# Fitting a minibinder to a TlpA family reductase

How can a small helical protein cover exposed aromatic side chains while also satisfying the backbone groups and lysines around them? This site on a TlpA family protein disulfide reductase from a Nitrospirota bacterium posed that problem: burying nonpolar surface is favorable, but polar groups stripped of water need new partners.

Target sequence: MIKNLKAWLVIVIAITSCSGKKMEPPPLQEPKPAPQLSFSEASGGKISLSELKGRPVMVNFWATWCVPCRKEMPTLDRFLKDRKETGLEILLVNYKESKKIVDNFMEKKDFSFKVLMDESGEAANKFGVFGLPTTYFISRQGDIIYTHIGELTDEILYLRFKSILGAES

Starting binder, 78 residues in three helices: NEEFKKQVLKYAPEDPEERLKDHLSDFKPYAERLARLLAAGSESPENKDKIEDTIEILASNKDMIERVILALEILAAQ

Co-folded model of the target and the binder:
């Protein structure tokens, strides 16, 4: 009993130490080249990810029916507007909805995003998307360095965007 | 799809179950919208257009729900 009590105290201390660690956002991933893709813009025209090399990029997969996607849009828009000097682009890639549906949703919204179409789901397949929203943080070199599944917060945006800029120093 | 499987296994702790919950919750109001549009029964071109749009939205949502279910199946096979 007494010797088992010391072992029990070591186990409790180890559990407490693990529980005492601060909750950290998921770590950066090993850099991986973003898929080579071209998108139709909802506003007209085309954009390719290769054309954006040299700029920090966030690729956000969303749909009009996705409540957490819609909830994060004002936060993303404010983040983009506050950081335009960095050359940041935020690409809102719509999952398998028509241009008509996307245009109706975006009507009278004053967002600064580039809104892109993935009507076939090909981009979602190339990135490996399995839930919405999903956001890929892409360095100036064109590498995915962080993937966030679920709603973004100001804290995660600040931290992970700072990490993109720091990776270049 | 090997890229999909790799993505799922890499981010498994980041809750495909929570994604499924959200997407099912997102589906319900559009299914109810469709039911109301069909029950209205009028043949207005505007109503037909809204029905078609609602079906497209539901199809997109259904496709994403199927992807989340596939992710859960992959995890369960581990």
């Amino acid at each position: 009993m007494i010797k088992n009590l010391k072992a029990w105290l070591v186990i409790v201390i180890a559990i407490t130490s693990c529980s005492g660690k601060k909750m950290e956002p998921p770590p950066l991933q090993e850099p991986k080249p973003a898929p080579q893709l071209s998108f139709s813009e909802a506003s007209g025209g085309k954009i390719s990810l290769s054309e954006l090399k040299g700029r920090p990029v966030m690729v956000n997969f969303w749909a009009t029916w996705c409540v957490p996607c819609r909830k994060e849009m004002p936060t993303l828009d404010r983040f983009l507007k506050d950081r335009k000097e960095t050359g940041l682009e935020i690409l809102l890639v719509n999952y398998k909805e028509s241009k008509k549906i996307v245009d109706n949703f975006m009507e009278k919204k004053d967002f600064s995003f580039k809104v892109l179409m993935d009507e076939s789901g090909e981009a979602a397949n190339k990135f490996g998307v399995f839930g919405l929203p999903t956001t890929y943080f892409i360095s100036r070199q064109g590498d995915i360095i962080y993937t966030h599944i679920g709603e973004l917060t100001d804290e995660i945006l600040y931290l992970r965007f700072k990490s993109i800029l720091g990776a270049e120093s | 799809n090997e890229e999909f499987k790799k993505q799922v296994l890499k981010y498994a702790p980041e809750d495909p179950e929570e994604r499924l919950k959200d997407h099912l919750s997102d589906f319900k109001p559009y299914a109810e919208r469709l039911a109301r549009l069909l029950a209205a029964g009028s043949e207005s071109p505007e109503n037909k257009d809204k029905i078609e749009d609602t079906i497209e939205i539901l199809a997109s949502n259904k496709d994403m729900i199927e992807r989340v279910i596939l992710a859960l199946e992959i995890l369960a096979a581990q």

All structures and effects on binding described here were computed, and none was measured in a laboratory. Each variant was built on the running best, initially the starting binder. Target residues are labelled as such; all others belong to the binder.

## Y30F

I'd call Y30F a heavy loser for predicted binding. In helix 2, Y30 had rested against target W65. Phenylalanine kept the ring and removed only the hydroxyl, yet the binder could no longer be placed reliably. That packing contact alone did not explain so large an effect.

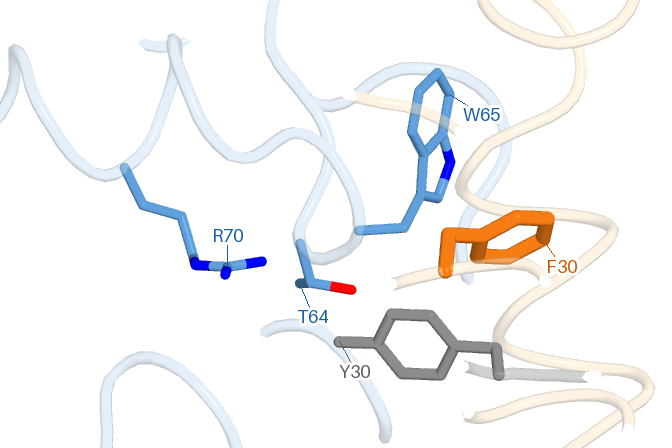
Y30F overlaid on the earlier pose near target T64, W65 and R70, with the old side chain gray, the new one orange and target residues blue. Only one of the repeated predictions is pictured each time, with dashes for its possible hydrogen bonds; the text goes by what most predictions agree on, which may be fewer bonds.

## D22L+Y30M+E56Q+M64W

This variant was predicted to be a far weaker binder than the running best, with no dependable docking. M64 had nestled among target W65, Y95, G131 and L132, where tryptophan may have been too bulky. The ring of Y30 also disappeared, so the blame could not be assigned.

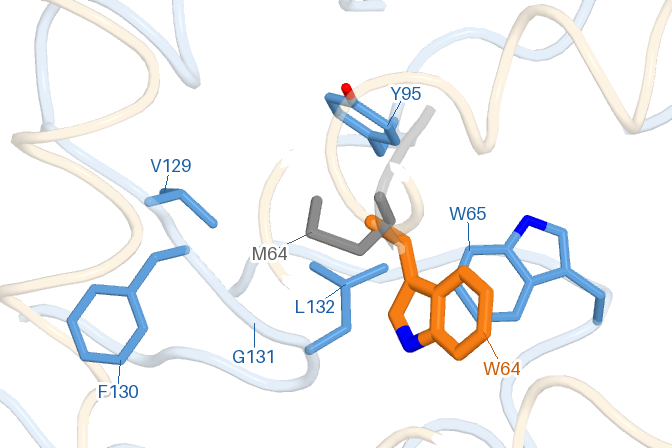
M64W overlaid on the earlier pose among target W65, Y95, G131 and L132.

## K10E+D49S+E56Y+D63L

In the model, these mutations appeared to compromise binding severely. D49 and D63 had formed salt bridges with target K100 and K96, respectively, and E56 had hydrogen-bonded to target S98. Removing those carboxylates plausibly unfastened helix 3, although the new geometry was too uncertain to interpret.

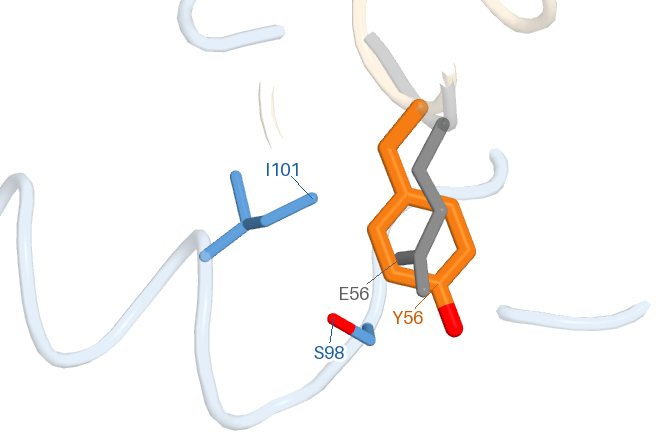
E56Y overlaid on the earlier pose beside target S98 and I101.

## Q7M

Seemingly, the Q7M variant's computed affinity was about the same as that of the running best. In helix 1, methionine kept glutamine's contacts with target G128 and F130, and exchanged a hydrogen bond to target Y136 for packing against target Y136, T147 and I149. The trade apparently broke even, and Q7 stayed.

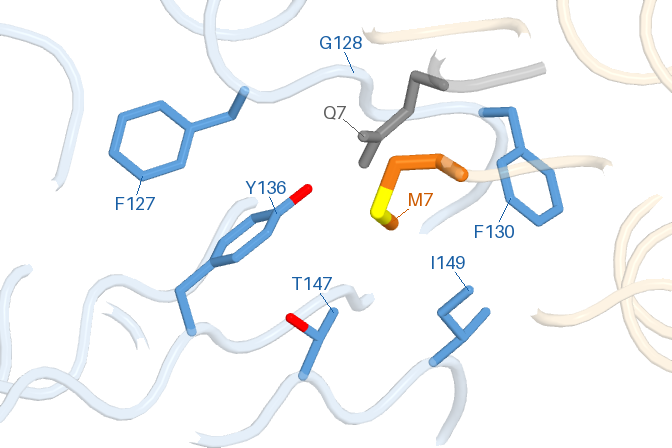
Q7M beside target G128, F130, Y136, T147 and I149.

## Y11T+H23Y+D49Y+N61L

Under these mutations, predicted binding was far worse, and no trustworthy complex emerged. Y11 had lain against target T147 and I149, H23 had bonded to the backbone of target L132, D49 had paired with target K100, and N61 had touched target W65. Disturbing so many regions together was probably too much.

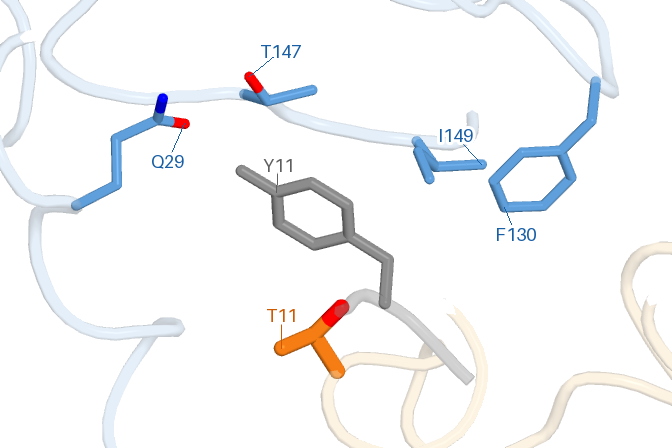
Y11T overlaid on the earlier pose near target Q29, F130, T147 and I149.

## Y11F

With Y11F included, the binder was expected to outbind the running best. This loop residue gave up hydrogen bonds to target Q29 and T147, kept its packing against target T147 and I149, and reached target F130, as did binder M64. Without a hydroxyl to satisfy, the ring may have settled better into the nonpolar patch. Y11F was carried forward.

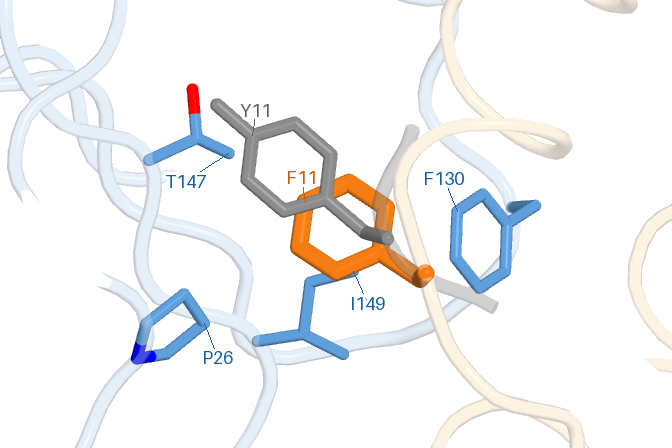
Y11F near target P26, F130, T147 and I149, with the old binder overlaid on the new pose.

## F4I+Q7M+P16V+V68T

I'd call this combination a winner for predicted binding. V68 had only grazed the target, whereas T68 hydrogen-bonded to the backbone of target F130. M7 spread across target G128, F130, Y136 and T147, perhaps using room left by the smaller I4, which retained only target G128. V16 preserved proline's contact with target F130. No single mutation could be credited, and all four entered the running best.

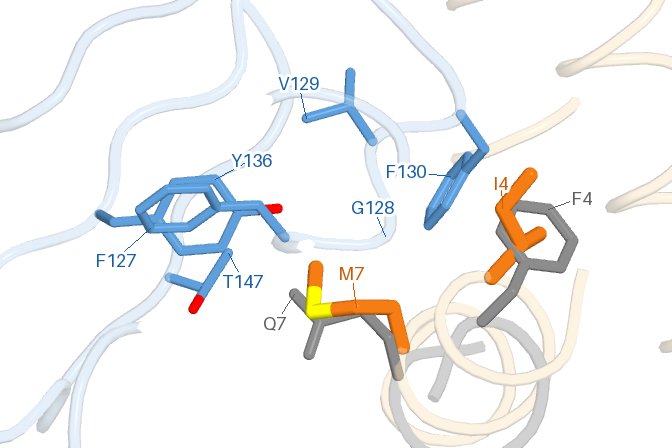
Q7M and F4I near target G128, V129, F130, Y136 and T147.

## M7E+D15N+D26M+R67E

This variant was modelled as a weaker binder than the running best. E7 gained a salt bridge with target K32 but packed less broadly, and N15 let go of target I149. D26M removed a hydrogen bond to the backbone of target V67, while R67E removed those to target N125 and the backbone of target A124 and V129. These losses presumably outweighed the new charge pair.

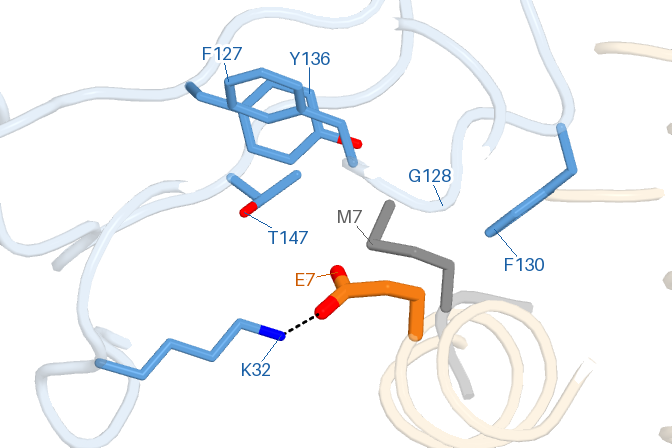
M7E near target K32, G128, F130 and Y136.

## A71F

In the prediction, A71F appeared to compromise binding. Both side chains touched target F130 from helix 3, but with phenylalanine, binder E3, I4 and M7 lost contact with target K126, G128 and Y136, respectively. The larger ring may have wedged helix 1 away.

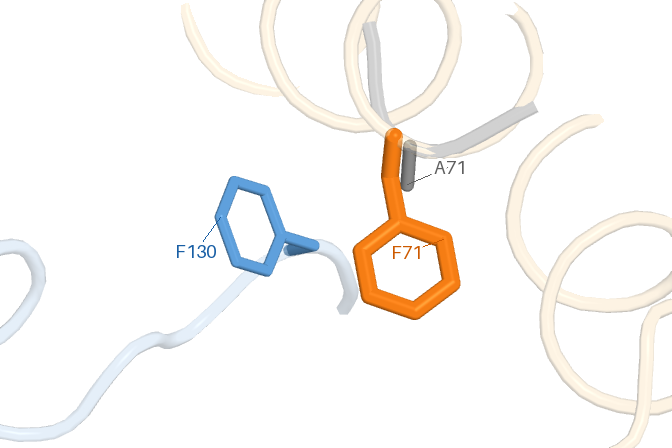
A71F beside target F130.

## S60D+N61A+R67W+I69D

This variant's computed affinity was seemingly far lower than that of the running best, and its placement was unresolved. S60 had hydrogen-bonded to target W65 and the backbone of target Y95, a snug setting for a new charge. Tryptophan probably could not reproduce the hydrogen bonds of R67, and aspartate was an unlikely substitute for I69 against target W8.

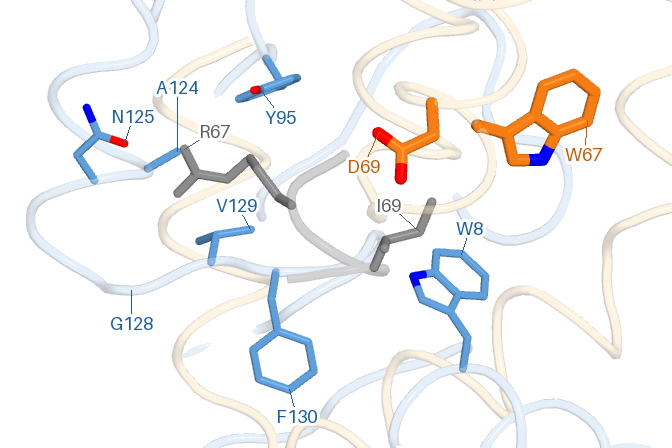
R67W and I69D overlaid on the earlier pose near target W8, Y95, A124, N125 and V129.

## K10M+A12Y+E56L+L72V

Under these mutations, predicted binding was essentially unaffected. M10 gained contact with target Q29, Y12 found no lasting partner, and V72 withdrew from target I11. L56 kept target I101 but lost the hydrogen bonds to target S98, suggesting that they were dispensable or compensated for. The variant was not kept.

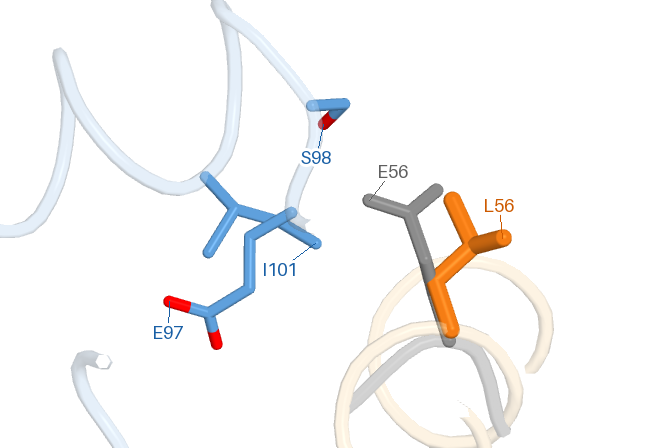
E56L beside target E97, S98 and I101.

## N1Y+V8P+D49I+I57W

With this set included, the binder was expected to fall far short of the running best. Y1 and W57 gained hydrogen bonds to target N125 and T64, respectively, but I49 could not pair with target K100. Proline may also have distorted helix 1, since positions 7 and 8 both lost contact with target F130.

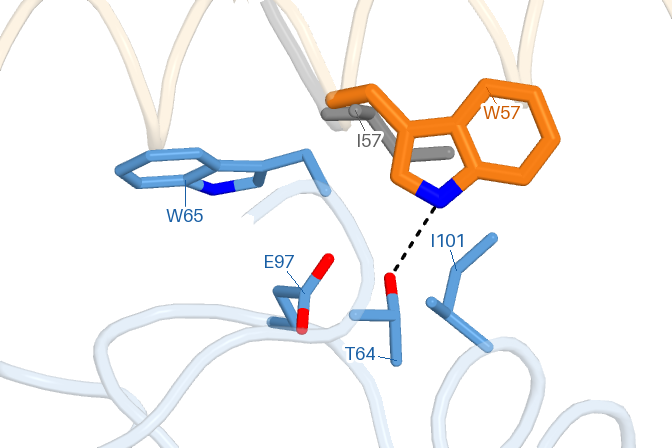
I57W near target T64, W65 and I101.

## E17A+R19S+H23Y+N61G

I'd call this combination a loser for predicted binding. R19 and H23 had both reached from helix 2 to hydrogen-bond with the backbone of target L132, and neither replacement did so. A17 left target A14, and G61 scarcely reached target W65. New contacts from F27 to target W65 and from Y30 to target T64 apparently did not compensate.

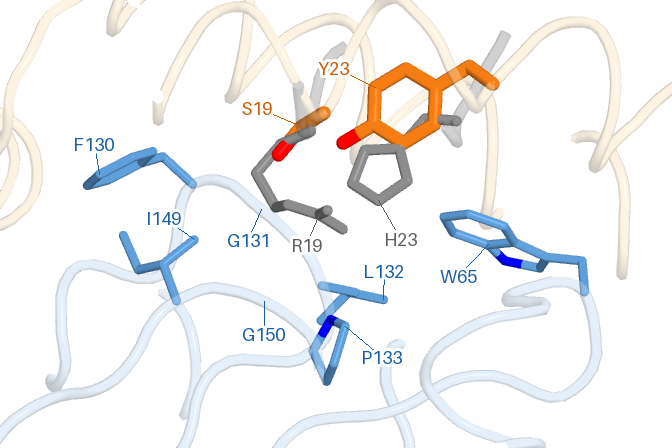
H23Y and R19S near target W65, G131, L132 and G150.

## I4S+M7T+D15L+N61I

This variant was predicted to bind more weakly than the running best. The short, polar S4 and T7 only brushed the surface around target G128. L15 shifted from target I149 to target M23, while I61 remained against target W65. Thinner packing along helix 1 was a plausible cause.

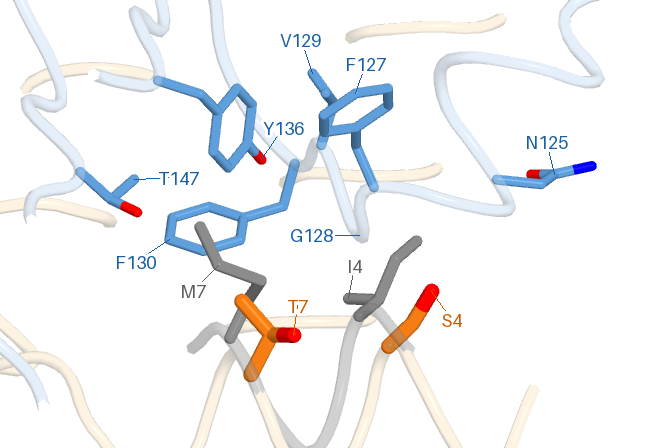
M7T and I4S near target N125, G128, F130 and Y136.

## M7L

In the model, M7L appeared to be neutral. Leucine held target G128 and F130 but did not reach target Y136 or T147, suggesting that those farther contacts added little. M7 stayed in the running best.

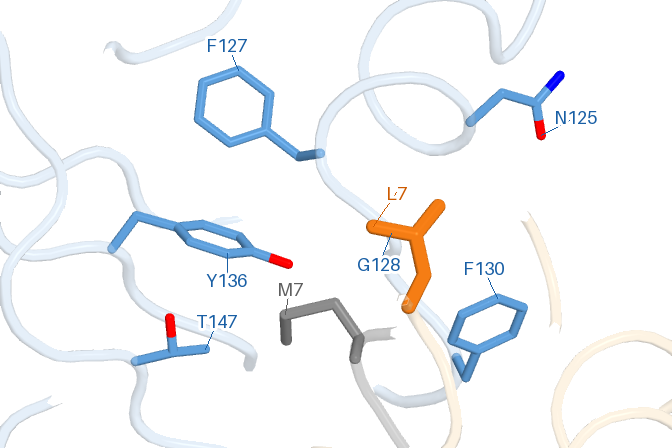
M7L near target G128, F130, Y136 and T147.

## E3D

Seemingly, the E3D variant's predicted affinity matched that of the running best. The shorter acid still lay against target K126 with the same charge, so side-chain length probably mattered little here. E3 was retained.

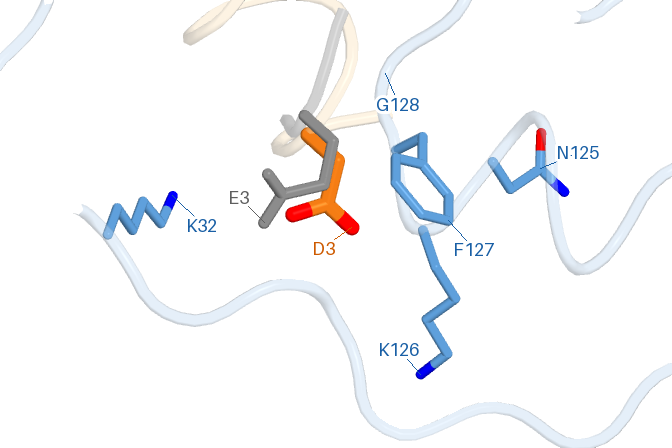
E3D near target K32 and K126.

## E14Y

Under E14Y, modelled binding was about the same. In helix 2, tyrosine turned a glancing contact with target K21 into a hydrogen bond to its backbone, and also leaned on target M23. Contacts with this possibly flexible loop may have been worth little, and the mutation was not adopted.

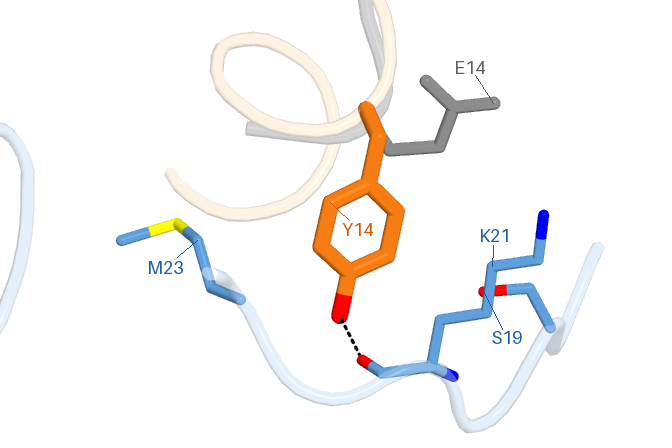
E14Y near target S19, K21 and M23.

## E3I+I4A+E56K+N61E

As long as these mutations were included, the binder was expected to underperform the running best. I3 and A4 barely reached the target, and M7 lost target G128. K56 gave up the bonds to target S98 and brought positive charge toward a lysine-rich region, while E61 still touched target W65. Looser packing and the charge reversal could both have contributed.

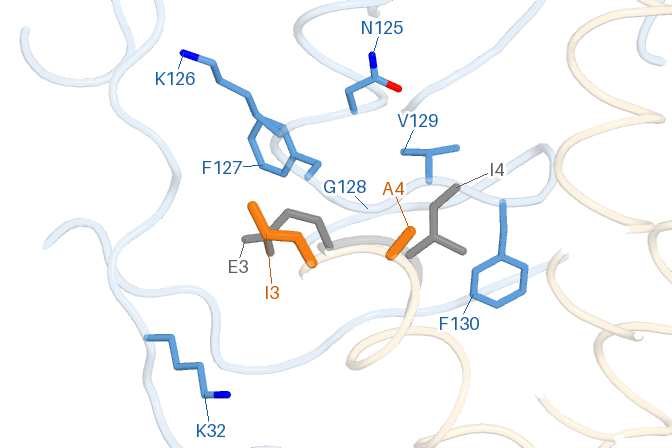
E3I and I4A near target N125, K126, F127 and G128.

## The design with F4I+Q7M+Y11F+P16V+V68T

The best design overall combined Y11F with F4I+Q7M+P16V+V68T. It was predicted to bind far better than the starting binder, with a confidently modelled interface.

Final sequence: NEEIKKMVLKFAPEDVEERLKDHLSDFKPYAERLARLLAAGSESPENKDKIEDTIEILASNKDMIERTILALEILAAQ

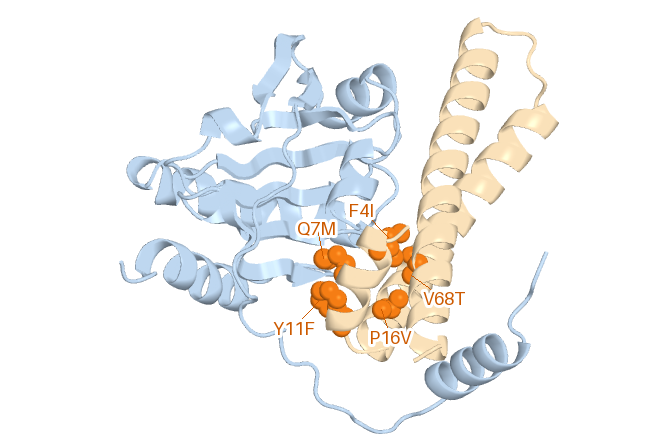
The whole final complex, with the target pale blue, the binder pale orange and side chains that differ from the start as orange spheres.

## What this target wants from a binder

The predictions favored closely fitted nonpolar side chains around target F130: phenylalanine at 11, supported by V8, V16, M64 and a small A71. Methionine and leucine served about equally at 7. Only Y11F improved predicted binding as a single mutation. Beside target W65, the model strongly preferred tyrosine to phenylalanine at 30, so the same substitution had opposite effects in different surroundings.

The best design also met the target's backbone with polar side chains: R19 and H23 at target L132, D26 at target V67, S60 at target Y95, R67 at target A124 and V129, and T68 at target F130. Acids at 49, 53 and 63 complemented target K100 and K96. Their individual importance remained an inference, because none was changed alone.

The predictions disfavored a large ring at 71. Less certainly, since these changes came in groups, they disfavored tryptophan at 57 or 64, proline at 8, very small residues at 4, and stripping away the backbone hydrogen bonds of helix 2 or the salt bridges of helix 3.